Designing a minibinder against a Limosilactobacillus DEAD/DEAH box helicase

The starting design was a helical minibinder of 87 residues: DEMKEIKKILAKKMKDVIEANVGKVTPGKLLGKLNDIVGEVADEYGVEDETDADNAMSALEDAVFAGEEFSEALAKKLIKIVEKALA

Its target was a DEAD/DEAH box helicase from Limosilactobacillus, possibly just one domain: MYQLRDYQQETVDNIYKSIRQGHHSIMVQQPPRTGKTVIMADIARRATAKGNRIIFIVHRQEIVEQVIKTFKNNDVDMNLAQIGMVQTFTRHIDKLKPPAIIFVDEAHHALAETYRRILDGFPKAYKLLFTATPYRLNGKGFTDVADDLITGKSVPWLIKHSFLAPVDYYAPSQIDISKLRTKSTGDFSCLLYTS

Predicted structure:
């Protein structure tokens, strides 16, 4: 079982805080390779330990195997986990057992009808929508699919605190690191309310 | 082989749907229509291994941004993706 890093634990805590505040569909912004799957595995472990079912939607087939391995290694009850590609699940939605939580990886795709059919098909489920690029969701970002936004630490912050190496994130690129912006954790100035 | 012929049928049907819907639906709605075509072909020809079709859909989804118009230029790009993925 993986131990969460401090910034990952902070993200988990913020997700649960958002749920306690009454939100049901939460967008979680995290840069690539920051351990999003470990965060989701921790939440899935807690949920399945209480007998709750989950669905985990992935965009690419190779991610399915990686998520299964990560979930097994983090003591998720795999009998309660439905992990698969969005396209397959949408075509066979009648075979899905109703979940308490739906995890969506690469959720910048979440406006696509294939995703919407699953999300709308289980209206009581909490939706945890993970993406590095929430603004790709029609120029407003996340407001059409989520009612809260949780932002993670910026790439420059993670490099400064040795959670990412510049080579791991920017290799083989020659990107000037001084041009990267630092984002603060817990910036909730963008409220997800439909007028 | 038989799977190659089914993939040619799928590719033609997907291309026809893309062409017929230029400027008429959002790219997100189009992806739903294309996924429906995948299911219809799989049912008609008894396809159980949907891996190639799922990979094709993933490539199409990667090419589309939310809020984007479904232009002729995007349609040509999506058709090339279908041809490559289902070759």
């Amino acid at each position: 079982m993986y131990q969460l890093r401090d910034y990952q634990q902070e993200t988990v805590d913020n997700i649960y805080k958002s749920i306690r505040q009454g939100h049901h569909s939460i967008m979680v912004q995290q840069p690539p390779r920051t351990g999003k799957t470990v965060i989701m595995a921790d939440i899935a472990r807690r949920a399945t330990a209480k007998g709750n079912r989950i669905i985990f939607i992935v965009h690419r087939q190779e991610i399915v195997e990686q998520v299964i391995k990560t979930f097994k290694n983090n003591d998720v009850d795999m009998n309660l986990a439905q992990i698969g590609m969005v396209q397959t699940f949408t075509r066979h939605i009648d075979k899905l057992k109703p979940p308490a939580i739906i995890f969506v990886d690469e959720a910048h795709h979440a406006l696509a009808e294939t995703y919407r059919r699953i999300l709308d098909g289980f209206p009581k489920a909490y939706k945890l929508l993970f993406t590095a690029t929430p603004y790709r969701l029609n120029g407003k970002g996340f407001t059409d699919v989520a009612d809260d936004l949780i932002t993670g630490k910026s790439v420059p912050w993670l490099i400064k605190h040795s959670f990412l190496a510049p080579v791991d994130y920017y290799a083989p690129s020659q990107i000037d690191i001084s041009k990267l912006r630092t984002k603060s954790t817990g910036d909730f100035s963008c409220l997800l309310y439909t007028s | 082989d038989e799977m190659k012929e089914i993939k040619k049928i799928l590719a033609k049907k997907m291309k026809d749907v893309i062409e017929a819907n230029v400027g008429k639906v959002t790219p997100g709605k189009l992806l739903g229509k294309l996924n429906d075509i995948v299911g219809e072909v799989a049912d008609e020809y008894g396809v159980e291994d949907e891996t190639d079709a799922d990979n094709a859909m993933s490539a199409l989804e990667d090419a589309v941004f939310a809020g984007e118009e479904f232009s002729e230029a995007l349609a040509k790009k999506l058709i090339k993706i279908v041809e490559k993925a289902l070759a």

All structures were computed, and every binding outcome was a prediction from a modelled interface, not a measurement.

The binder rested on the target mainly through its second and third helices. From helix 2, Asn35 hydrogen-bonded to target Gln87 and Arg91, and Asp36 formed a salt bridge with target Arg117. Binder Glu50, in the connecting loop, and Asp54, in helix 3, both paired with target Arg91. Farther along helix 3, Ser58, Glu61 and Asp62 hydrogen-bonded to target His59. Each set of substitutions was made in the best binder so far, the baseline, and compared with it.

1. Glycine 32 to leucine, valine 38 to isoleucine, alanine 59 to aspartate and glutamate 61 to tyrosine gave a large predicted gain. Leu32 lay against target Glu113, Thr114 and Arg117, which glycine had only grazed, while Ile38 kept the contact with target Arg91. Asp59 added a salt bridge to target Arg60. Tyr61 gave up glutamate's hydrogen bonds but extended its packing to target Val86 and Leu111. Greater burial and the new charge pair probably helped, and all four substitutions were carried forward.

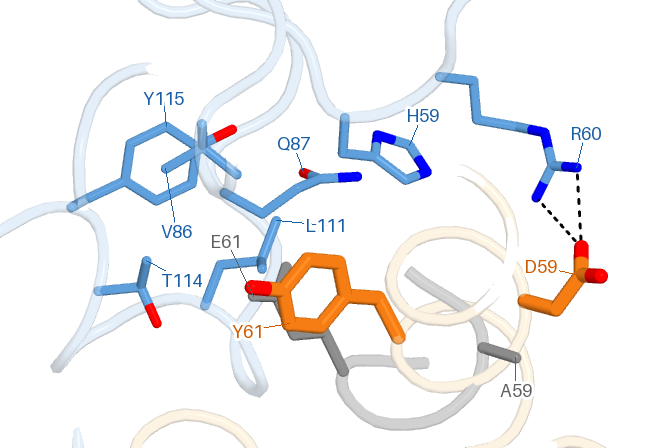
Glutamate 61 to tyrosine and alanine 59 to aspartate, with old side chains gray, new ones orange, and target residues including His59, Arg60 and Val86 blue. These views use one predicted model apiece and draw its polar contacts as dashes; some don't hold up in repeat predictions, and the text doesn't count them.

2. Valine 17 to leucine, leucine 34 to serine and alanine 73 to aspartate were predicted to stabilize the complex. These positions, in helices 1, 2 and 4, had no lasting target contact before or after, so the contacts did not explain the result. This design became the baseline.

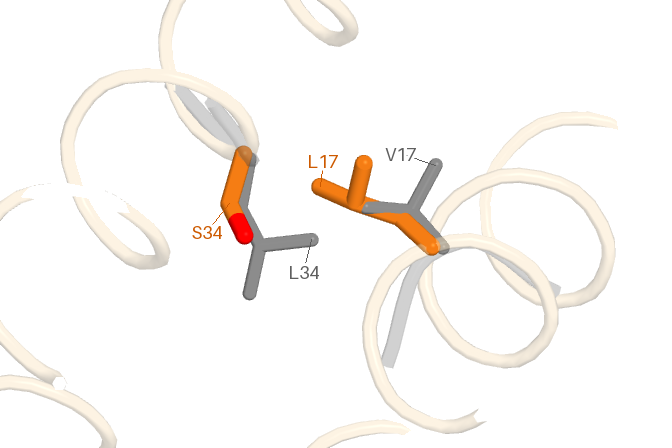
Valine 17 to leucine and leucine 34 to serine, with no target residue near enough to draw.

3. With aspartate 36 to histidine, aspartate 54 to alanine, serine 58 to tyrosine and glycine 67 to arginine, the modelled interface deteriorated sharply. The binder could not be placed reliably. The two aspartates had paired with target Arg117 and Arg91, so removing their charges was a plausible cause. Tyrosine may also have been too bulky for serine's place beside target His59 and Gln87.

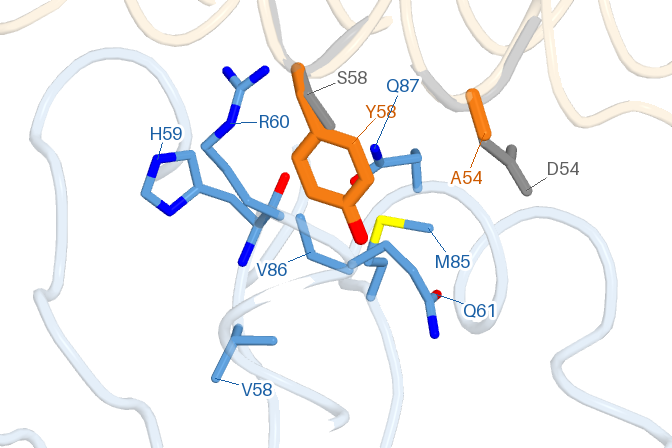
Serine 58 to tyrosine and aspartate 54 to alanine, laid onto the baseline pose near target His59, Met85 and Gln87.

4. Lysine 29 to alanine, tyrosine 61 to asparagine, valine 64 to methionine and phenylalanine 65 to methionine were predicted to diminish binding greatly. No dependable pose emerged. Binder Lys29 and Phe65 had only brushed the target, and Val64 had rested on target Ala110. Losing the broad packing of the Tyr61 ring seemed the likeliest cost.

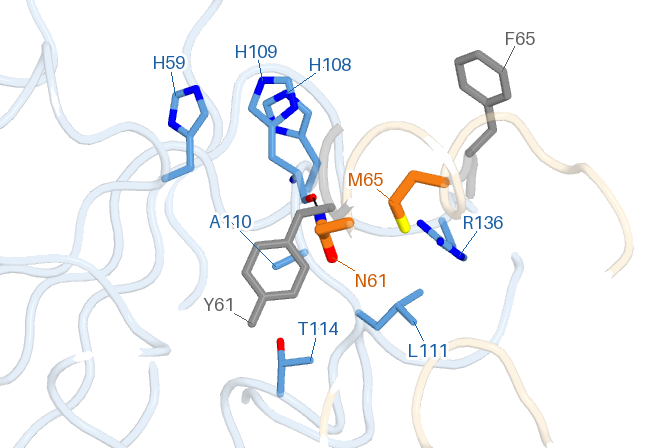
Tyrosine 61 to asparagine and phenylalanine 65 to methionine, with target His59, His109 and Leu111.

5. Lysine 29 to leucine, asparagine 35 to methionine, isoleucine 38 to valine and glycine 67 to isoleucine brought a large predicted loss, leaving the binder's placement uncertain. Methionine could not reproduce the amide's hydrogen bonds to target Arg91 and the Gln87 backbone. That probably mattered more than the return to valine, which had already contacted Arg91 in the starting design.

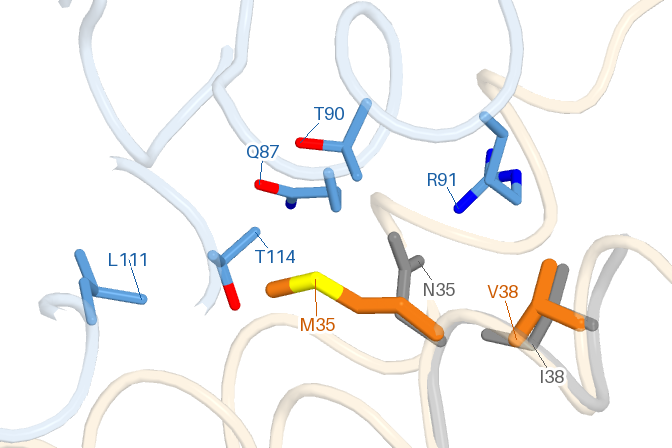
Asparagine 35 to methionine and isoleucine 38 to valine, laid onto the baseline pose beside target Gln87 and Arg91.

6. Aspartate 54 to glutamate, methionine 57 to tyrosine and tyrosine 61 to asparagine were predicted to destabilize the complex severely. All three original side chains had lain against target Gln87. The binder now adopted a different pose, with Glu54 and Tyr57 against target Tyr135 and Asn61 hydrogen-bonded to target Gln29. This face of helix 3 apparently no longer matched its site, even with the charge at 54 preserved.

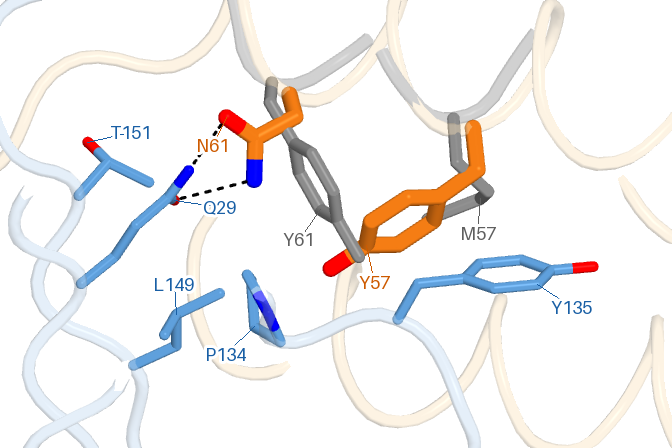
Tyrosine 61 to asparagine and methionine 57 to tyrosine near target Gln29 and Tyr135, with the old binder laid onto the new pose.

7. After leucine 32 to glutamine, asparagine 35 to glutamine and aspartate 54 to serine, the modelled interface deteriorated greatly. The pose shifted, and the longer Gln35 hydrogen-bonded to target Thr90 instead of Gln87 and Arg91. Ser54 bonded to target Gln87 but lacked aspartate's links to Thr88 and Arg91. A new salt bridge from binder Asp43 to target Arg91 evidently did not compensate.

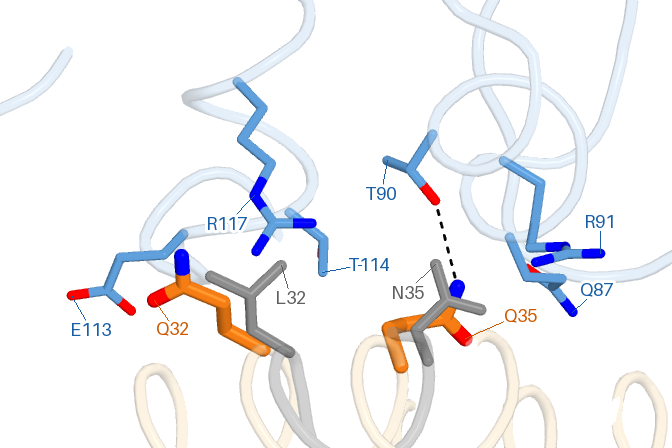
Asparagine 35 to glutamine and leucine 32 to glutamine, with target Gln87, Thr90, Glu113 and Arg117.

8. For aspartate 36 to leucine, isoleucine 38 to tyrosine and glutamate 50 to threonine, the predicted loss was large. No trustworthy arrangement of the complex was found. The design removed acidic partners of target Arg117 and Arg91 and put a bulky ring where isoleucine had met Arg91, any of which could have contributed.

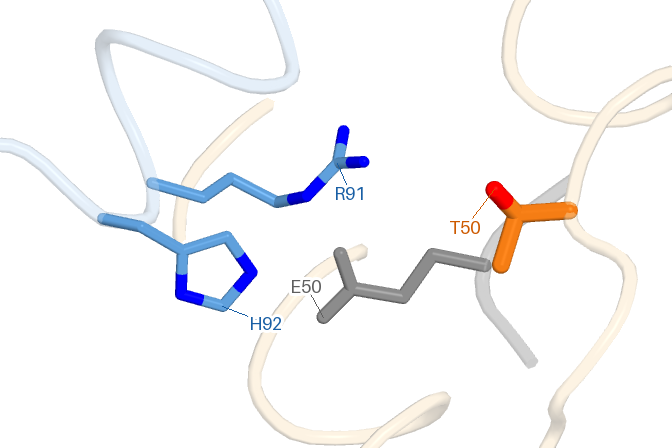
Glutamate 50 to threonine, with target Arg91 and His92.

9. Glutamate 50 to arginine, serine 58 to alanine and phenylalanine 65 to tryptophan were predicted to diminish binding sharply, and the pose was unresolved. Reversing the charge at 50 may have turned attraction to target Arg91 into repulsion. Alanine also lacked the hydroxyl that had let serine bond to target His59 and Gln87.

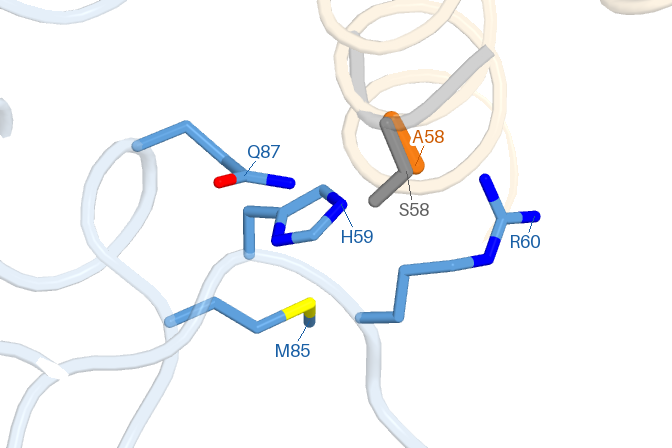
Serine 58 to alanine, laid onto the baseline pose beside target His59, Arg60 and Gln87.

10. Lysine 29 to serine, leucine 31 to glutamine, tyrosine 61 to tryptophan and glutamate 68 to glutamine produced a large predicted loss, with no convincing docking. Of the replaced residues, only Tyr61 had made substantial target contact. Tryptophan may have been too large there, although a polar residue at 31 could also have disturbed the binder's own packing.

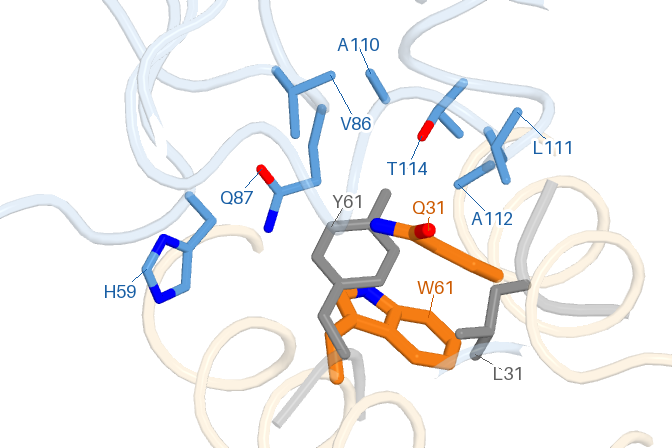
Tyrosine 61 to tryptophan and leucine 31 to glutamine, with target His59, Val86, Ala110 and Leu111.

11. Leucine 32 to lysine, glutamate 50 to aspartate and aspartate 59 to glutamate were predicted to destabilize the complex. In a shifted pose, Glu59 still paired with target Arg60, but the shorter Asp50 let go of target Arg91 and His92, which binder Asp49 took up. Binder Asp36 lost its salt bridge to target Arg117, perhaps because Lys32 brought a positive charge nearby.

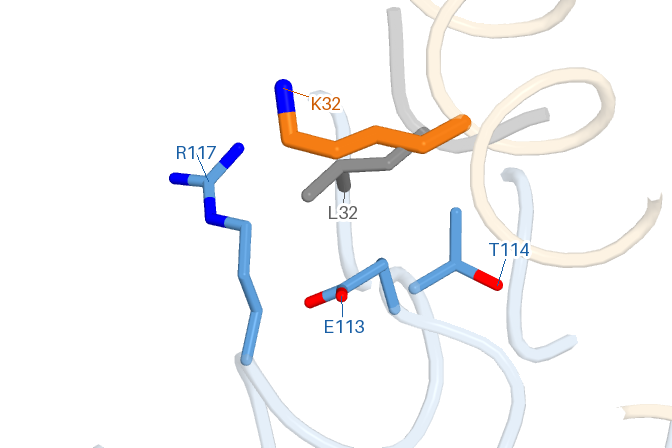
Leucine 32 to lysine, with target Glu113, Thr114 and Arg117.

12. With asparagine 35 to alanine, glutamate 50 to aspartate and alanine 75 to valine, the modelled interface deteriorated severely. No pose could be assigned with confidence. Binder Ala75 had made no steady target contact, whereas Asn35 and Glu50 had both held target Arg91. Shortening both probably undermined that network.

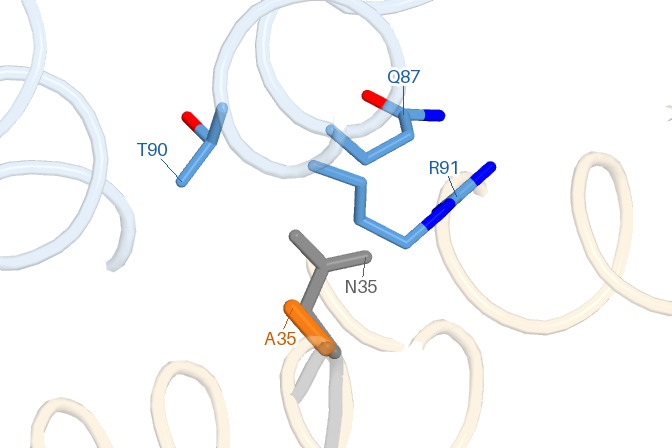
Asparagine 35 to alanine, laid onto the baseline pose near target Gln87, Thr90 and Arg91.

13. Serine 58 to glutamate, aspartate 59 to serine and phenylalanine 65 to histidine were predicted to destabilize the complex greatly. The binder sat differently, with His65 grazing target Thr151 and neither Glu58 nor Ser59 steadily engaged. Crowding at 58 and the missing salt bridge from 59 plausibly released target His59 and Arg60.

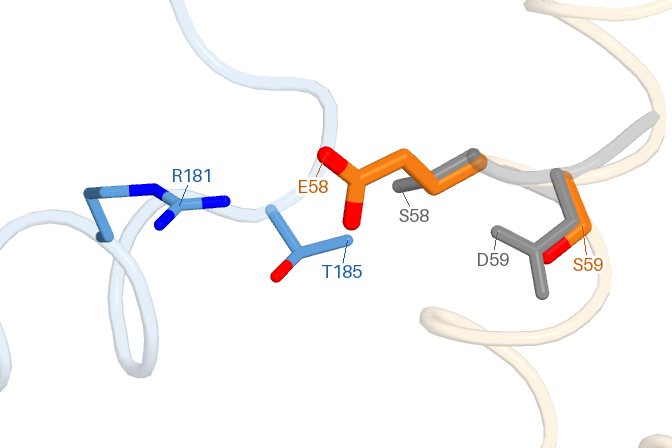
Serine 58 to glutamate and aspartate 59 to serine, with target Arg181 and Thr185 and the old binder laid onto the new pose.

14. Isoleucine 38 to aspartate, aspartate 54 to threonine and tyrosine 61 to serine led to a large predicted loss and no reliable placement. The design gave up a hydrophobic contact and a salt bridge at target Arg91, along with the ring against target His59 and Val86, probably weakening both patches at once.

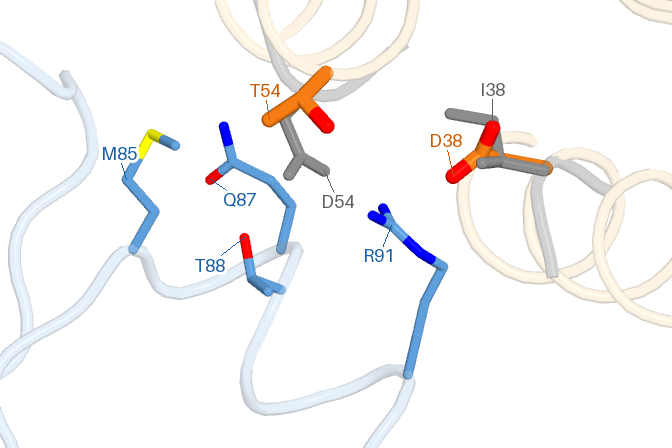
Aspartate 54 to threonine and isoleucine 38 to aspartate, laid onto the baseline pose near target Thr88 and Arg91.

15. Serine 58 to methionine, tyrosine 61 to lysine and glutamate 68 to aspartate were predicted to diminish binding severely. The bound arrangement remained uncertain. Binder Glu68 had lacked a steady target partner, so the likelier causes were the loss of serine's hydroxyl and tyrosine's flat ring around target His59 and Gln87.

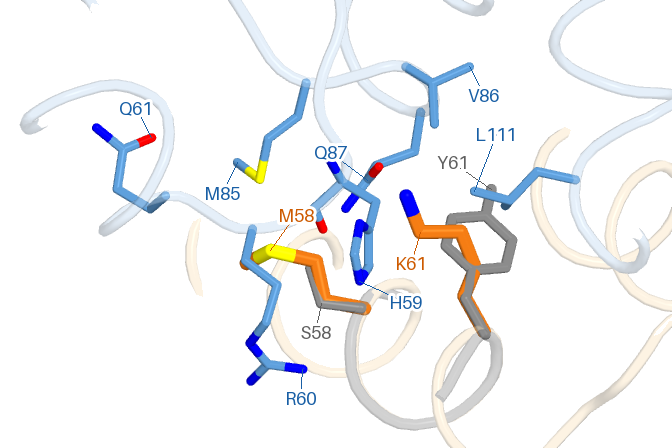
Tyrosine 61 to lysine and serine 58 to methionine, laid onto the baseline pose near target His59, Arg60 and Gln87.

16. Alanine 42 to isoleucine, asparagine 55 to lysine and phenylalanine 65 to aspartate were predicted to boost binding. Ile42 reached from helix 2 to target Arg91, and Asp65 gave up only a glancing contact with target His109. Binder Tyr61 traded target Leu111 for packing against Tyr115 and a hydrogen bond to Thr114. These contacts may have outweighed any repulsion between binder Lys55 and nearby target Arg60. All three substitutions were kept.

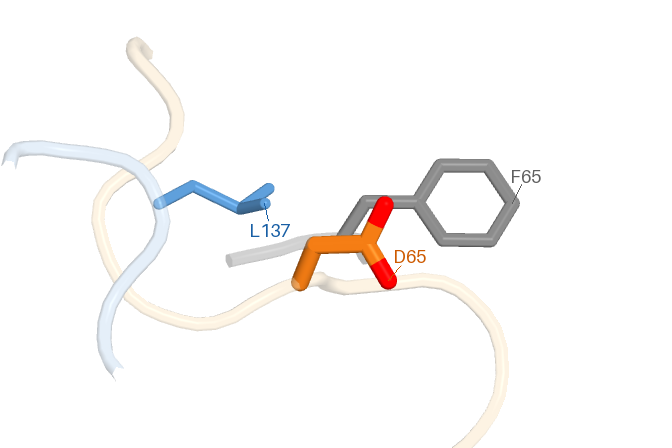
Phenylalanine 65 to aspartate, with target Leu137.

Design 16, which also carried the substitutions of designs 1 and 2, was the best overall, with a confidently modelled interface and a large predicted gain over the start: DEMKEIKKILAKKMKDLIEANVGKVTPGKLLLKSNDIIGEVIDEYGVEDETDADKAMSDLYDAVDAGEEFSEDLAKKLIKIVEKALA

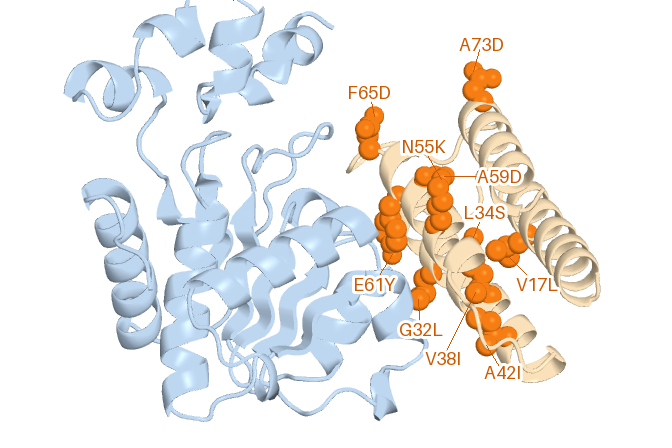
The final complex, with the target pale blue, the binder pale orange and side chains that differ from the start as orange spheres.

Because substitutions always came in groups, the preference at each position remained an inference. The predictions favored acidic binder residues facing the target's arginines: Asp36 for Arg117, Glu50 and Asp54 for Arg91, and Asp59 and Asp62 for Arg60. They also favored aliphatic packing beside those charge pairs, with binder Leu32 against target Thr114 and Arg117, and binder Ile38 and Ile42 against target Arg91. Around target Gln87 and His59, they favored compact hydrogen-bonding side chains, the binder's Asn35 and Ser58, together with the ring of its Tyr61.

Every design that replaced binder Asn35, Asp36, Asp54, Ser58 or Tyr61 showed a large predicted loss, even when the replacement was chemically similar, and every design that replaced Glu50 also fell below its baseline. The predictions therefore favored keeping both the chemistry and the length of these side chains, avoiding lost or reversed charges opposite the arginines and extra bulk at 58, and adding contacts from positions that had scarcely reached the target.